# Side-chain swaps in a minibinder against an NTF2 fold immunity protein

The target was a bacterial NTF2 fold immunity protein domain-containing protein.

Target sequence: MNESIETVLNSFLMEMYKWEDNANKHIDAGTDIPNEILKQTLKEIYDKYLTDKPRKMGKLECMTVNYPPTFNPNNEKIVEIEEKGSSITVKSDVLYAGMEAQRLYKFKKQAGLWKLDNVKEFDSYDGKWYSIHI

Starting minibinder: MNAIGRIVHDPARDRVILEADIDGRTYTVADYDDGTLTVADVPDEAAEVAYQNTGFDPDEFAAYAERVRR

This is the structural model for those sequences.
Amino acid sequence: MNESIETVLNSFLMEMYKWEDNANKHIDAGTDIPNEILKQTLKEIYDKYLTDKPRKMGKLECMTVNYPPTFNPNNEKIVEIEEKGSSITVKSDVLYAGMEAQRLYKFKKQAGLWKLDNVKEFDSYDGKWYSIHI
Amino acid sequence: MNAIGRIVHDPARDRVILEADIDGRTYTVADYDDGTLTVADVPDEAAEVAYQNTGFDPDEFAAYAERVRR
């Protein structure tokens, strides 16, 4: 893949935003949406963007949505990119539900492609990093 | 059965809500509002969906809600 890591991340954020926004709209409208449709759509995103590893607490295994959506490219700004061999870490400043936070997106190279491996979020009030489950 | 756990952050209040959506019906399972946790008396199925899909128990949800509101 010849795309920049910024483009890869922003595309992932947009696709996750659309997925989660769609789920929220169905819940808010009181309309039933088959979990299999949500899972298939999410699996397509995960197959495209994420490393191939078990994700026991991820959204595919534990169907969970957030309101507002967990990921929104309009609410994050990349502030640092560090490439080290087969890994890239992207730091962003994020505004989530009125709260400022920082996120770390760790990418690994798999089969010549940059794939997202994990996401962490820093909570400035307790000074700790927490996993965002994907 | 179509079952989804949802975590709602209310942007107008210091409030986090844990929900279960089962076959198009939404149950409020837990509500952390301004430092007070209320755990609702919902069908066992709804509580199970909410807690199992999010990985929380009530104490963990309260801790999460306190952390993210502050």

Nothing was measured in a lab: the structures were predicted, and each effect was judged from the computed interface.

## The binder's tail and first strand

The first candidate carried Arg70Ala, at the end of the binder's tail, where the arginine had rested against target Tyr125. The swap was predicted to be neutral, so the starting design remained the current lead. Ala70 made no lasting contact, but binder Arg67 now reached Tyr125, which may have made up for the loss.

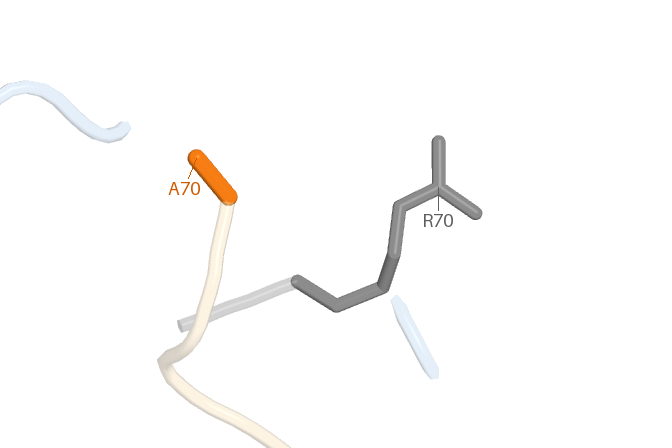
Arg70Ala, with the old binder laid onto the new pose, the old side chain gray and the new one orange; target residues, blue in other close-ups, are too distant to be drawn. Only one of the repeated predictions is pictured each time, with dashes for its possible hydrogen bonds; only those that persist from model to model count as bonds in the text.

His9Leu changed a first-strand residue that shared a backbone hydrogen bond with target Tyr67 and touched target Tyr96 and Ala97. Predicted binding was about the same, and the histidine stayed. Leucine kept all these contacts, suggesting that they did not require a polar ring.

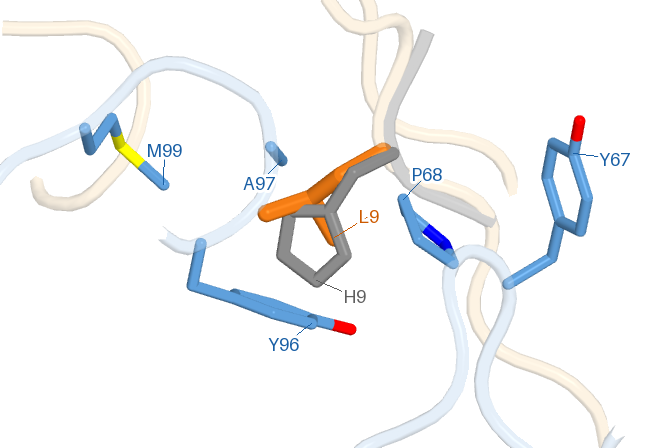
His9Leu beside target Tyr67, Tyr96, Ala97 and Met99.

On the same strand, Arg6Asn shortened a side chain that hydrogen-bonded to target Asn24, formed a salt bridge with target Asp28 and lay against target Ile27 and Val65. The calculation strongly disfavored this candidate, and it was dropped. The binder could not be placed reliably, leaving its new contacts unknown. Asparagine, uncharged and much shorter, probably could not replace either the arginine's salt bridge or its packing.

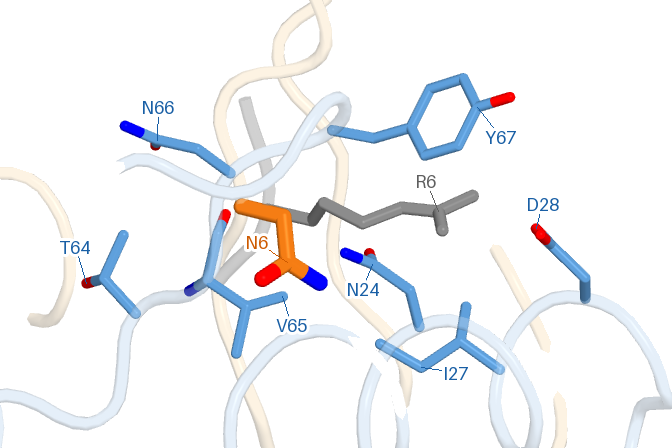
Arg6Asn laid onto the earlier design's pose, near target Asn24, Ile27, Asp28 and Val65.

The next candidate combined Val8Thr in the first strand with Val68Arg in the second helix, where the valines had touched target Tyr67 and Met99, respectively. Together the swaps were predicted to be neutral, and neither was kept. Both contacts survived, and Arg68 added a salt bridge to target Glu121. Charged groups must shed water to pair up, a cost that may have offset the attraction.

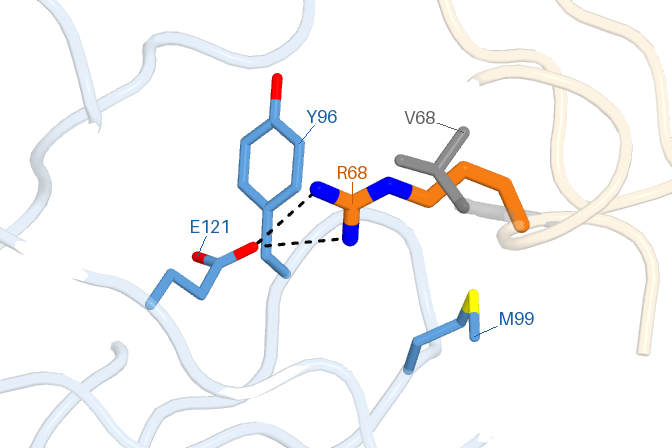
Val68Arg with target Tyr96, Met99 and Glu121.

Arg6Ile put a branched hydrocarbon in place of the arginine that reached target Asn24, Ile27, Asp28 and Val65. Predicted binding was weaker, so the current lead stood. Ile6 touched only Ile27 of that group, while binder Asn53 gained a contact with target Cys62. The missing hydrogen bond and salt bridge were a likely cause, since isoleucine's side chain can form neither.

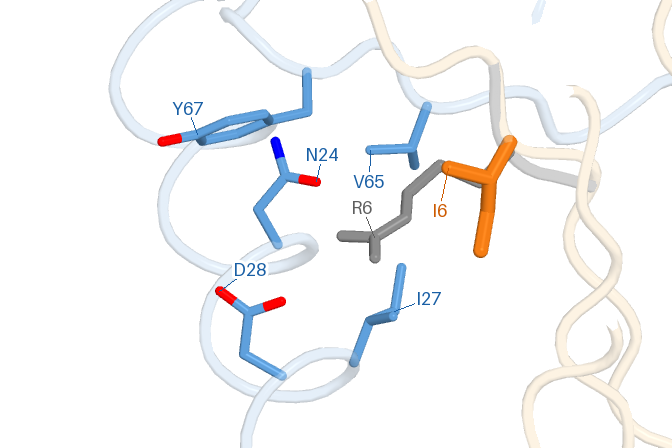
Arg6Ile among target Asn24, Ile27, Asp28 and Val65.

## Near the target's aspartates

Asp23His removed a negative charge from a binder loop, where it had sat close to the like charge of target Asp32. The calculation showed no real preference, and the aspartate was retained. His23 settled against Asp32. The original repulsion may have been mild, as water can screen charges on loops.

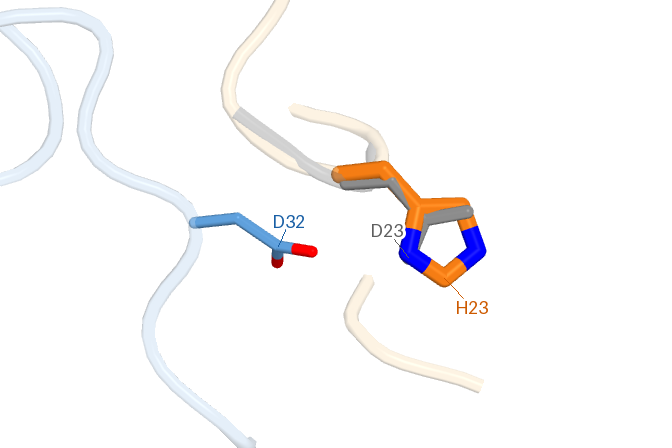
Asp23His next to target Asp32.

In the second helix, Arg67Lys exchanged one positive residue for another where the arginine had leaned on target Asp123 and Tyr130. This swap was predicted to be neutral and was set aside. The lysine touched target Asp123 and Tyr125 and formed salt bridges with Asp123 and Asp126. It had left Tyr130, however, so the trade may have been roughly even.

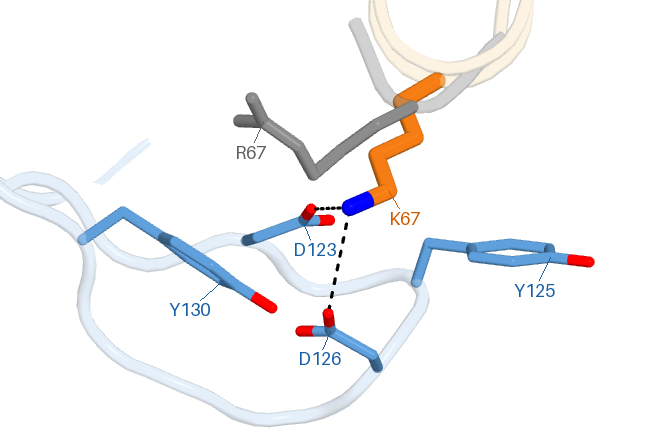
Arg67Lys with target Asp123, Tyr125, Asp126 and Tyr130.

## Along the paired strands

Gly5Ala added a methyl group in the binder's first strand, where the glycine's backbone hydrogen-bonded to the backbones of target Met63 and Val65. The calculation favored it, and this candidate became the current lead. Those bonds persisted, while binder Asn53 gained a contact with target Cys62 and binder Ile4 lost one with target Ile27. The contacts offered no clear explanation, but alanine is less flexible than glycine and may have steadied the strand in its pairing shape.

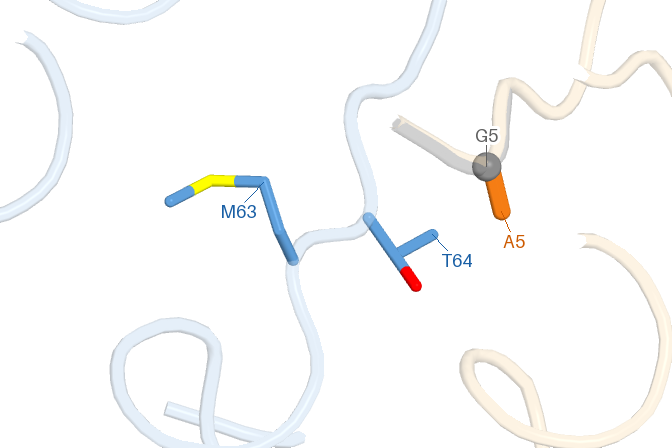
Gly5Ala beside target Met63 and Thr64.

With Ala5 in place, His9Trp enlarged the residue that paired with the backbone of target Tyr67 and lay against target Tyr96 and Ala97. The swap was predicted to be deleterious and was not kept. Tryptophan preserved those contacts and also reached target Met99, but binder Ile4 lost touch with target Leu38. The bulky ring may have shifted the strand, costing more than the extra contact returned.

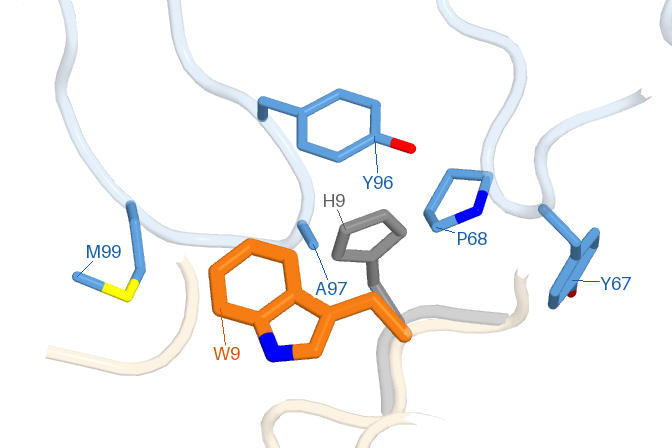
His9Trp among target Tyr67, Tyr96, Ala97 and Met99.

Ala3Arg placed a long, charged side chain at the start of the strand, where the alanine's backbone hydrogen-bonded to target Asn35. Predicted binding hardly changed, and alanine stayed. Arg3 made the same backbone bond, and binder Asn2 added packing and a backbone hydrogen bond to target Asp32. The arginine's side chain found no partner, probably explaining why it mattered little.

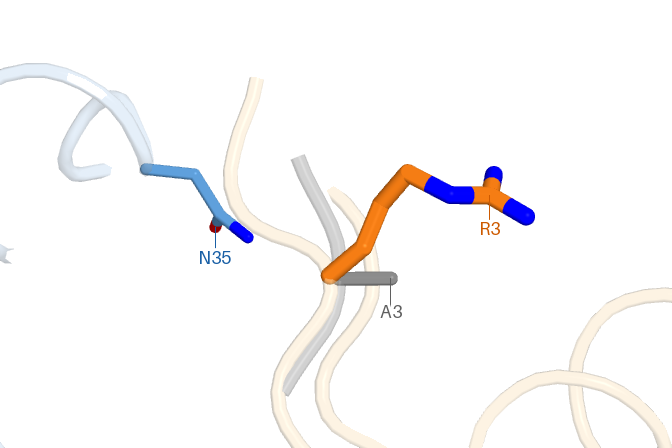
Ala3Arg next to target Asn35.

## The second helix and the binder's sheet

Val68Arg was then tried alone, replacing a valine that only grazed target Met99 in the current lead. It was predicted to be neutral and was not carried forward. Arg68 again paired with target Glu121, while binder Arg67 gained a salt bridge to target Asp123 and a contact with target Tyr125. Extra charge pairs on this patch appeared to be worth little.

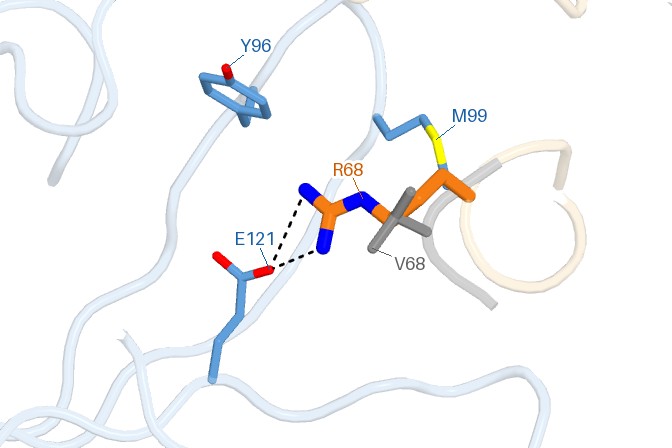
Val68Arg near target Tyr96, Met99 and Glu121.

Another candidate joined Asp21Ser, in the second strand, with Val68Phe. The aspartate had rested on target Ile27, and the valine had just brushed target Met99. Predicted binding was stronger, and both swaps joined Ala5 in the current lead.

Ser21 still touched Ile27, and Phe68 lay against target Tyr96 and Met99. Binder Ala5 also gained a contact with target Thr64, and binder Arg67 formed salt bridges with target Glu121 and Asp123. Removing a charge beside the nonpolar Ile27 could have helped, as could the aromatic packing, but neither swap was tested alone.

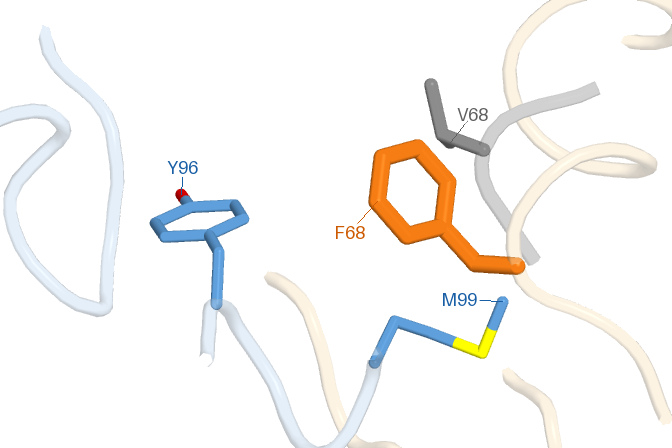
Val68Phe with target Tyr96 and Met99.

Arg6Trp brought a large ring to the site where arginine bonded to target Asn24 and Asp28 and covered target Ile27 and Val65. The calculation disfavored it, and arginine remained. Tryptophan spread over target Ala23, Asn24, Ile27, Ile33 and Val65, but made neither polar bond. Elsewhere, some contacts formed and others broke, including the backbone hydrogen bond from binder Ala3 to target Asn35. Broader packing apparently could not replace the arginine's charged tip.

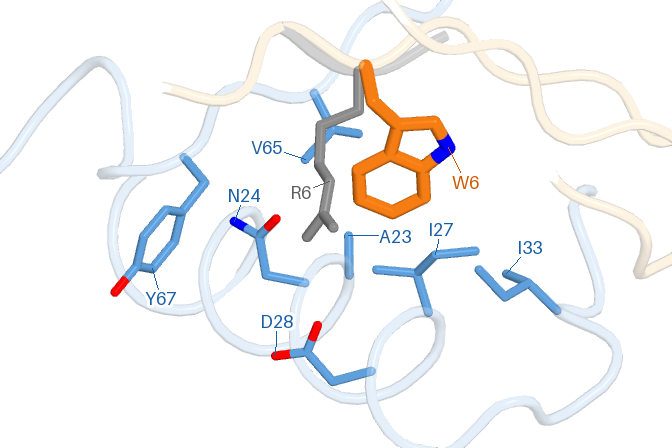
Arg6Trp among target Ala23, Asn24, Ile27, Asp28, Ile33 and Val65.

Val8Glu introduced a negative charge where the first-strand valine met target Tyr67. The computed effect was neutral, leaving the current lead unchanged. Glutamate lay against the same tyrosine, as threonine had, suggesting that this contact tolerated quite different side chains.

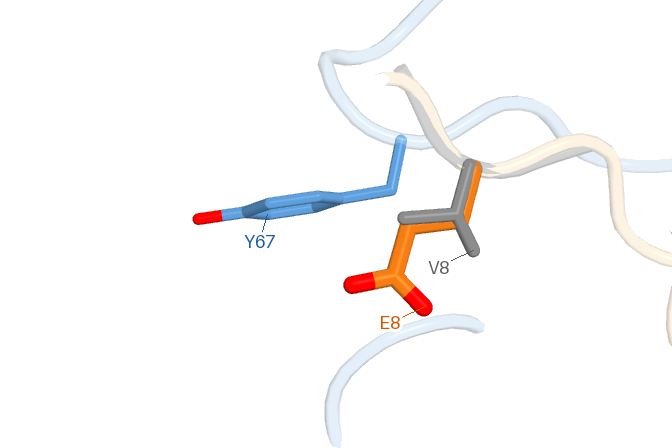
Val8Glu beside target Tyr67.

Arg69Leu altered a second-helix residue that had no consistent contact with the target. The swap was predicted to be beneficial and entered the current lead. Leu69 itself only skimmed target Met99. Binder His9, however, gained a contact with target Asn66 and hydrogen bonds to target Tyr96 and the Tyr67 backbone, while leaving target Ala97. Binder Arg67 lost its salt bridges to target Glu121 and Asp123. The benefit may therefore have been indirect, arising from how His9 was seated.

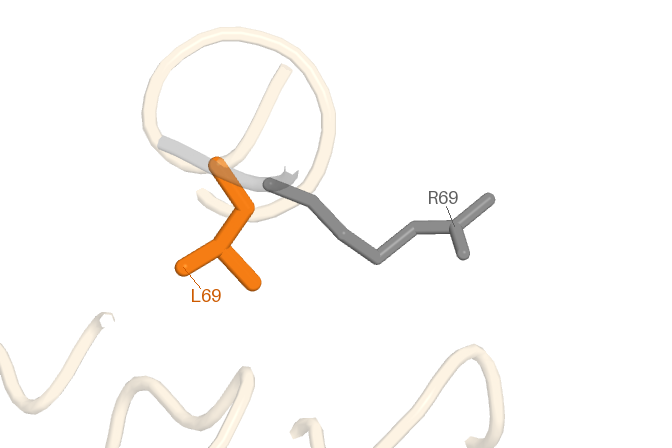
Arg69Leu, with no target residue near enough to be drawn.

Next door, Phe68Arg replaced the ring that lay on target Tyr96 and Met99. Predicted binding stayed about level, and phenylalanine was retained. Arg68 touched Tyr96 and formed a salt bridge with target Glu121, while binder Arg70 lost its bridge to target Asp126. Arginine had now matched both valine and phenylalanine here, so an aromatic ring did not seem essential.

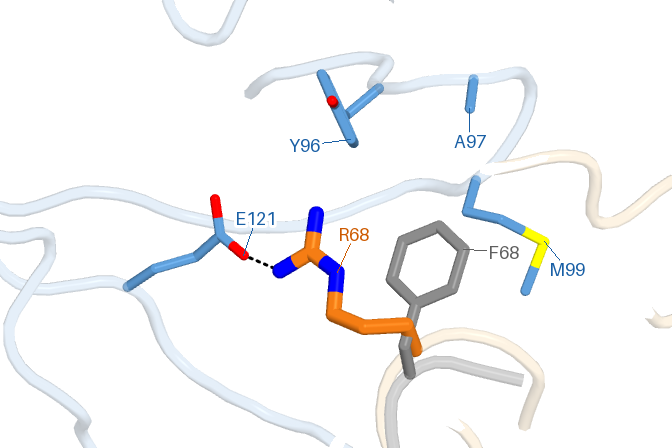
Phe68Arg with target Tyr96, Ala97, Met99 and Glu121.

## Side chains of the first strand

Ile7Leu moved a side-chain branch at a residue whose backbone paired with target Val65 and Tyr67. The calculation favored neither version, and isoleucine stayed. Leucine kept the same hydrogen bonds, as might be expected for a similar residue at a position that engaged the target through its backbone.

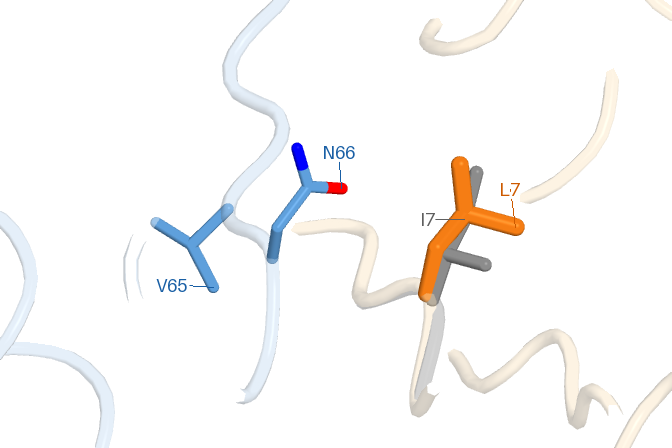
Ile7Leu beside target Val65 and Asn66.

His9Gln replaced a histidine that by now touched target Asn66 and Tyr96 and hydrogen-bonded to Tyr96 and the target's Tyr67 backbone. Predicted binding was weaker, and the swap was dropped. Glutamine kept the strand pairing and the Tyr96 contacts and hydrogen-bonded to Asn66, but lost the packing on Asn66 and the additional bond to the Tyr67 backbone. A compact ring may have fitted this site better than a flexible polar chain.

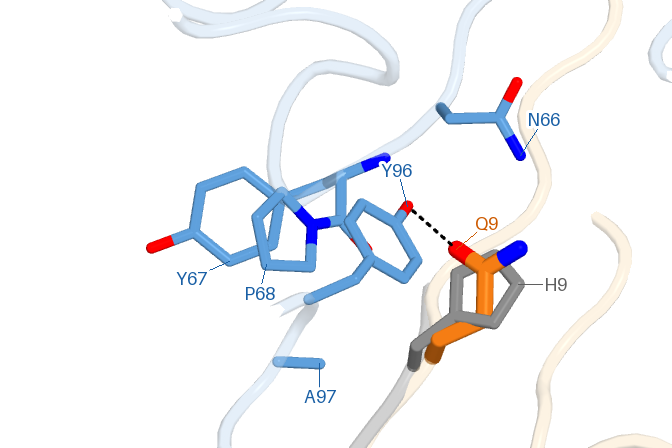
His9Gln among target Asn66, Tyr67, Pro68, Tyr96 and Ala97.

Arg6Met substituted a long, uncharged chain for the arginine that contacted target Asn24, Ile27, Asp28 and Val65. It was predicted to be deleterious, and the current lead stood. Methionine preserved the packing on Ile27 and Val65, and binder Ile7 gained a contact with target Thr64, but the bonds to Asn24 and Asp28 were gone. This again pointed to the arginine's charged tip as the part that was hard to replace.

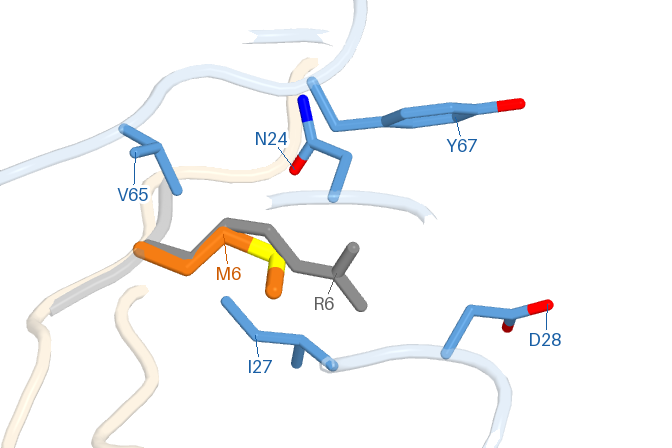
Arg6Met with target Asn24, Ile27, Asp28 and Val65.

## The whole interface

The best design overall carried Gly5Ala, Asp21Ser, Val68Phe and Arg69Leu. Its predicted binding was far stronger than that of the start, and its interface was modelled with confidence.

Its sequence: MNAIARIVHDPARDRVILEASIDGRTYTVADYDDGTLTVADVPDEAAEVAYQNTGFDPDEFAAYAERFLR

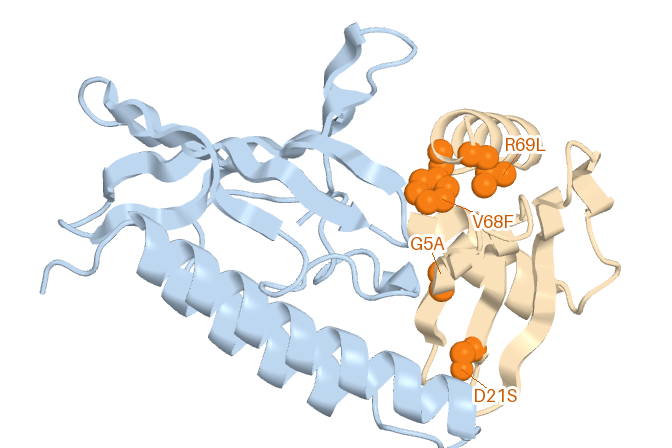
The whole final complex, with the target pale blue, the binder pale orange and the side chains that differ from the start as orange spheres.

The predictions favored a binder whose first strand paired with the backbone of target Met63, Val65 and Tyr67 through positions 5, 7 and 9. Alanine was preferred to glycine at position 5, while positions 3, 7 and 8 tolerated the swaps tried. Binder Asn2, Ile4 and Asn53 supplied further contacts but were never varied.

The clearest preference was for arginine at binder position 6, long enough to cross target Ile27 and Val65 and able to bond with target Asn24 and Asp28. At position 9, the calculation favored a medium-sized side chain such as histidine beside target Tyr96, with leucine matching it in the starting design. It also favored leucine at 69, near target Met99, and the combination of serine at 21 with phenylalanine at 68, although arginine served about as well at 68.

By these predictions, the changes to avoid were an uncharged residue at position 6 and tryptophan or glutamine at position 9. Adding salt bridges from the second helix to target Glu121, Asp123 or Asp126 brought no predicted gain by itself.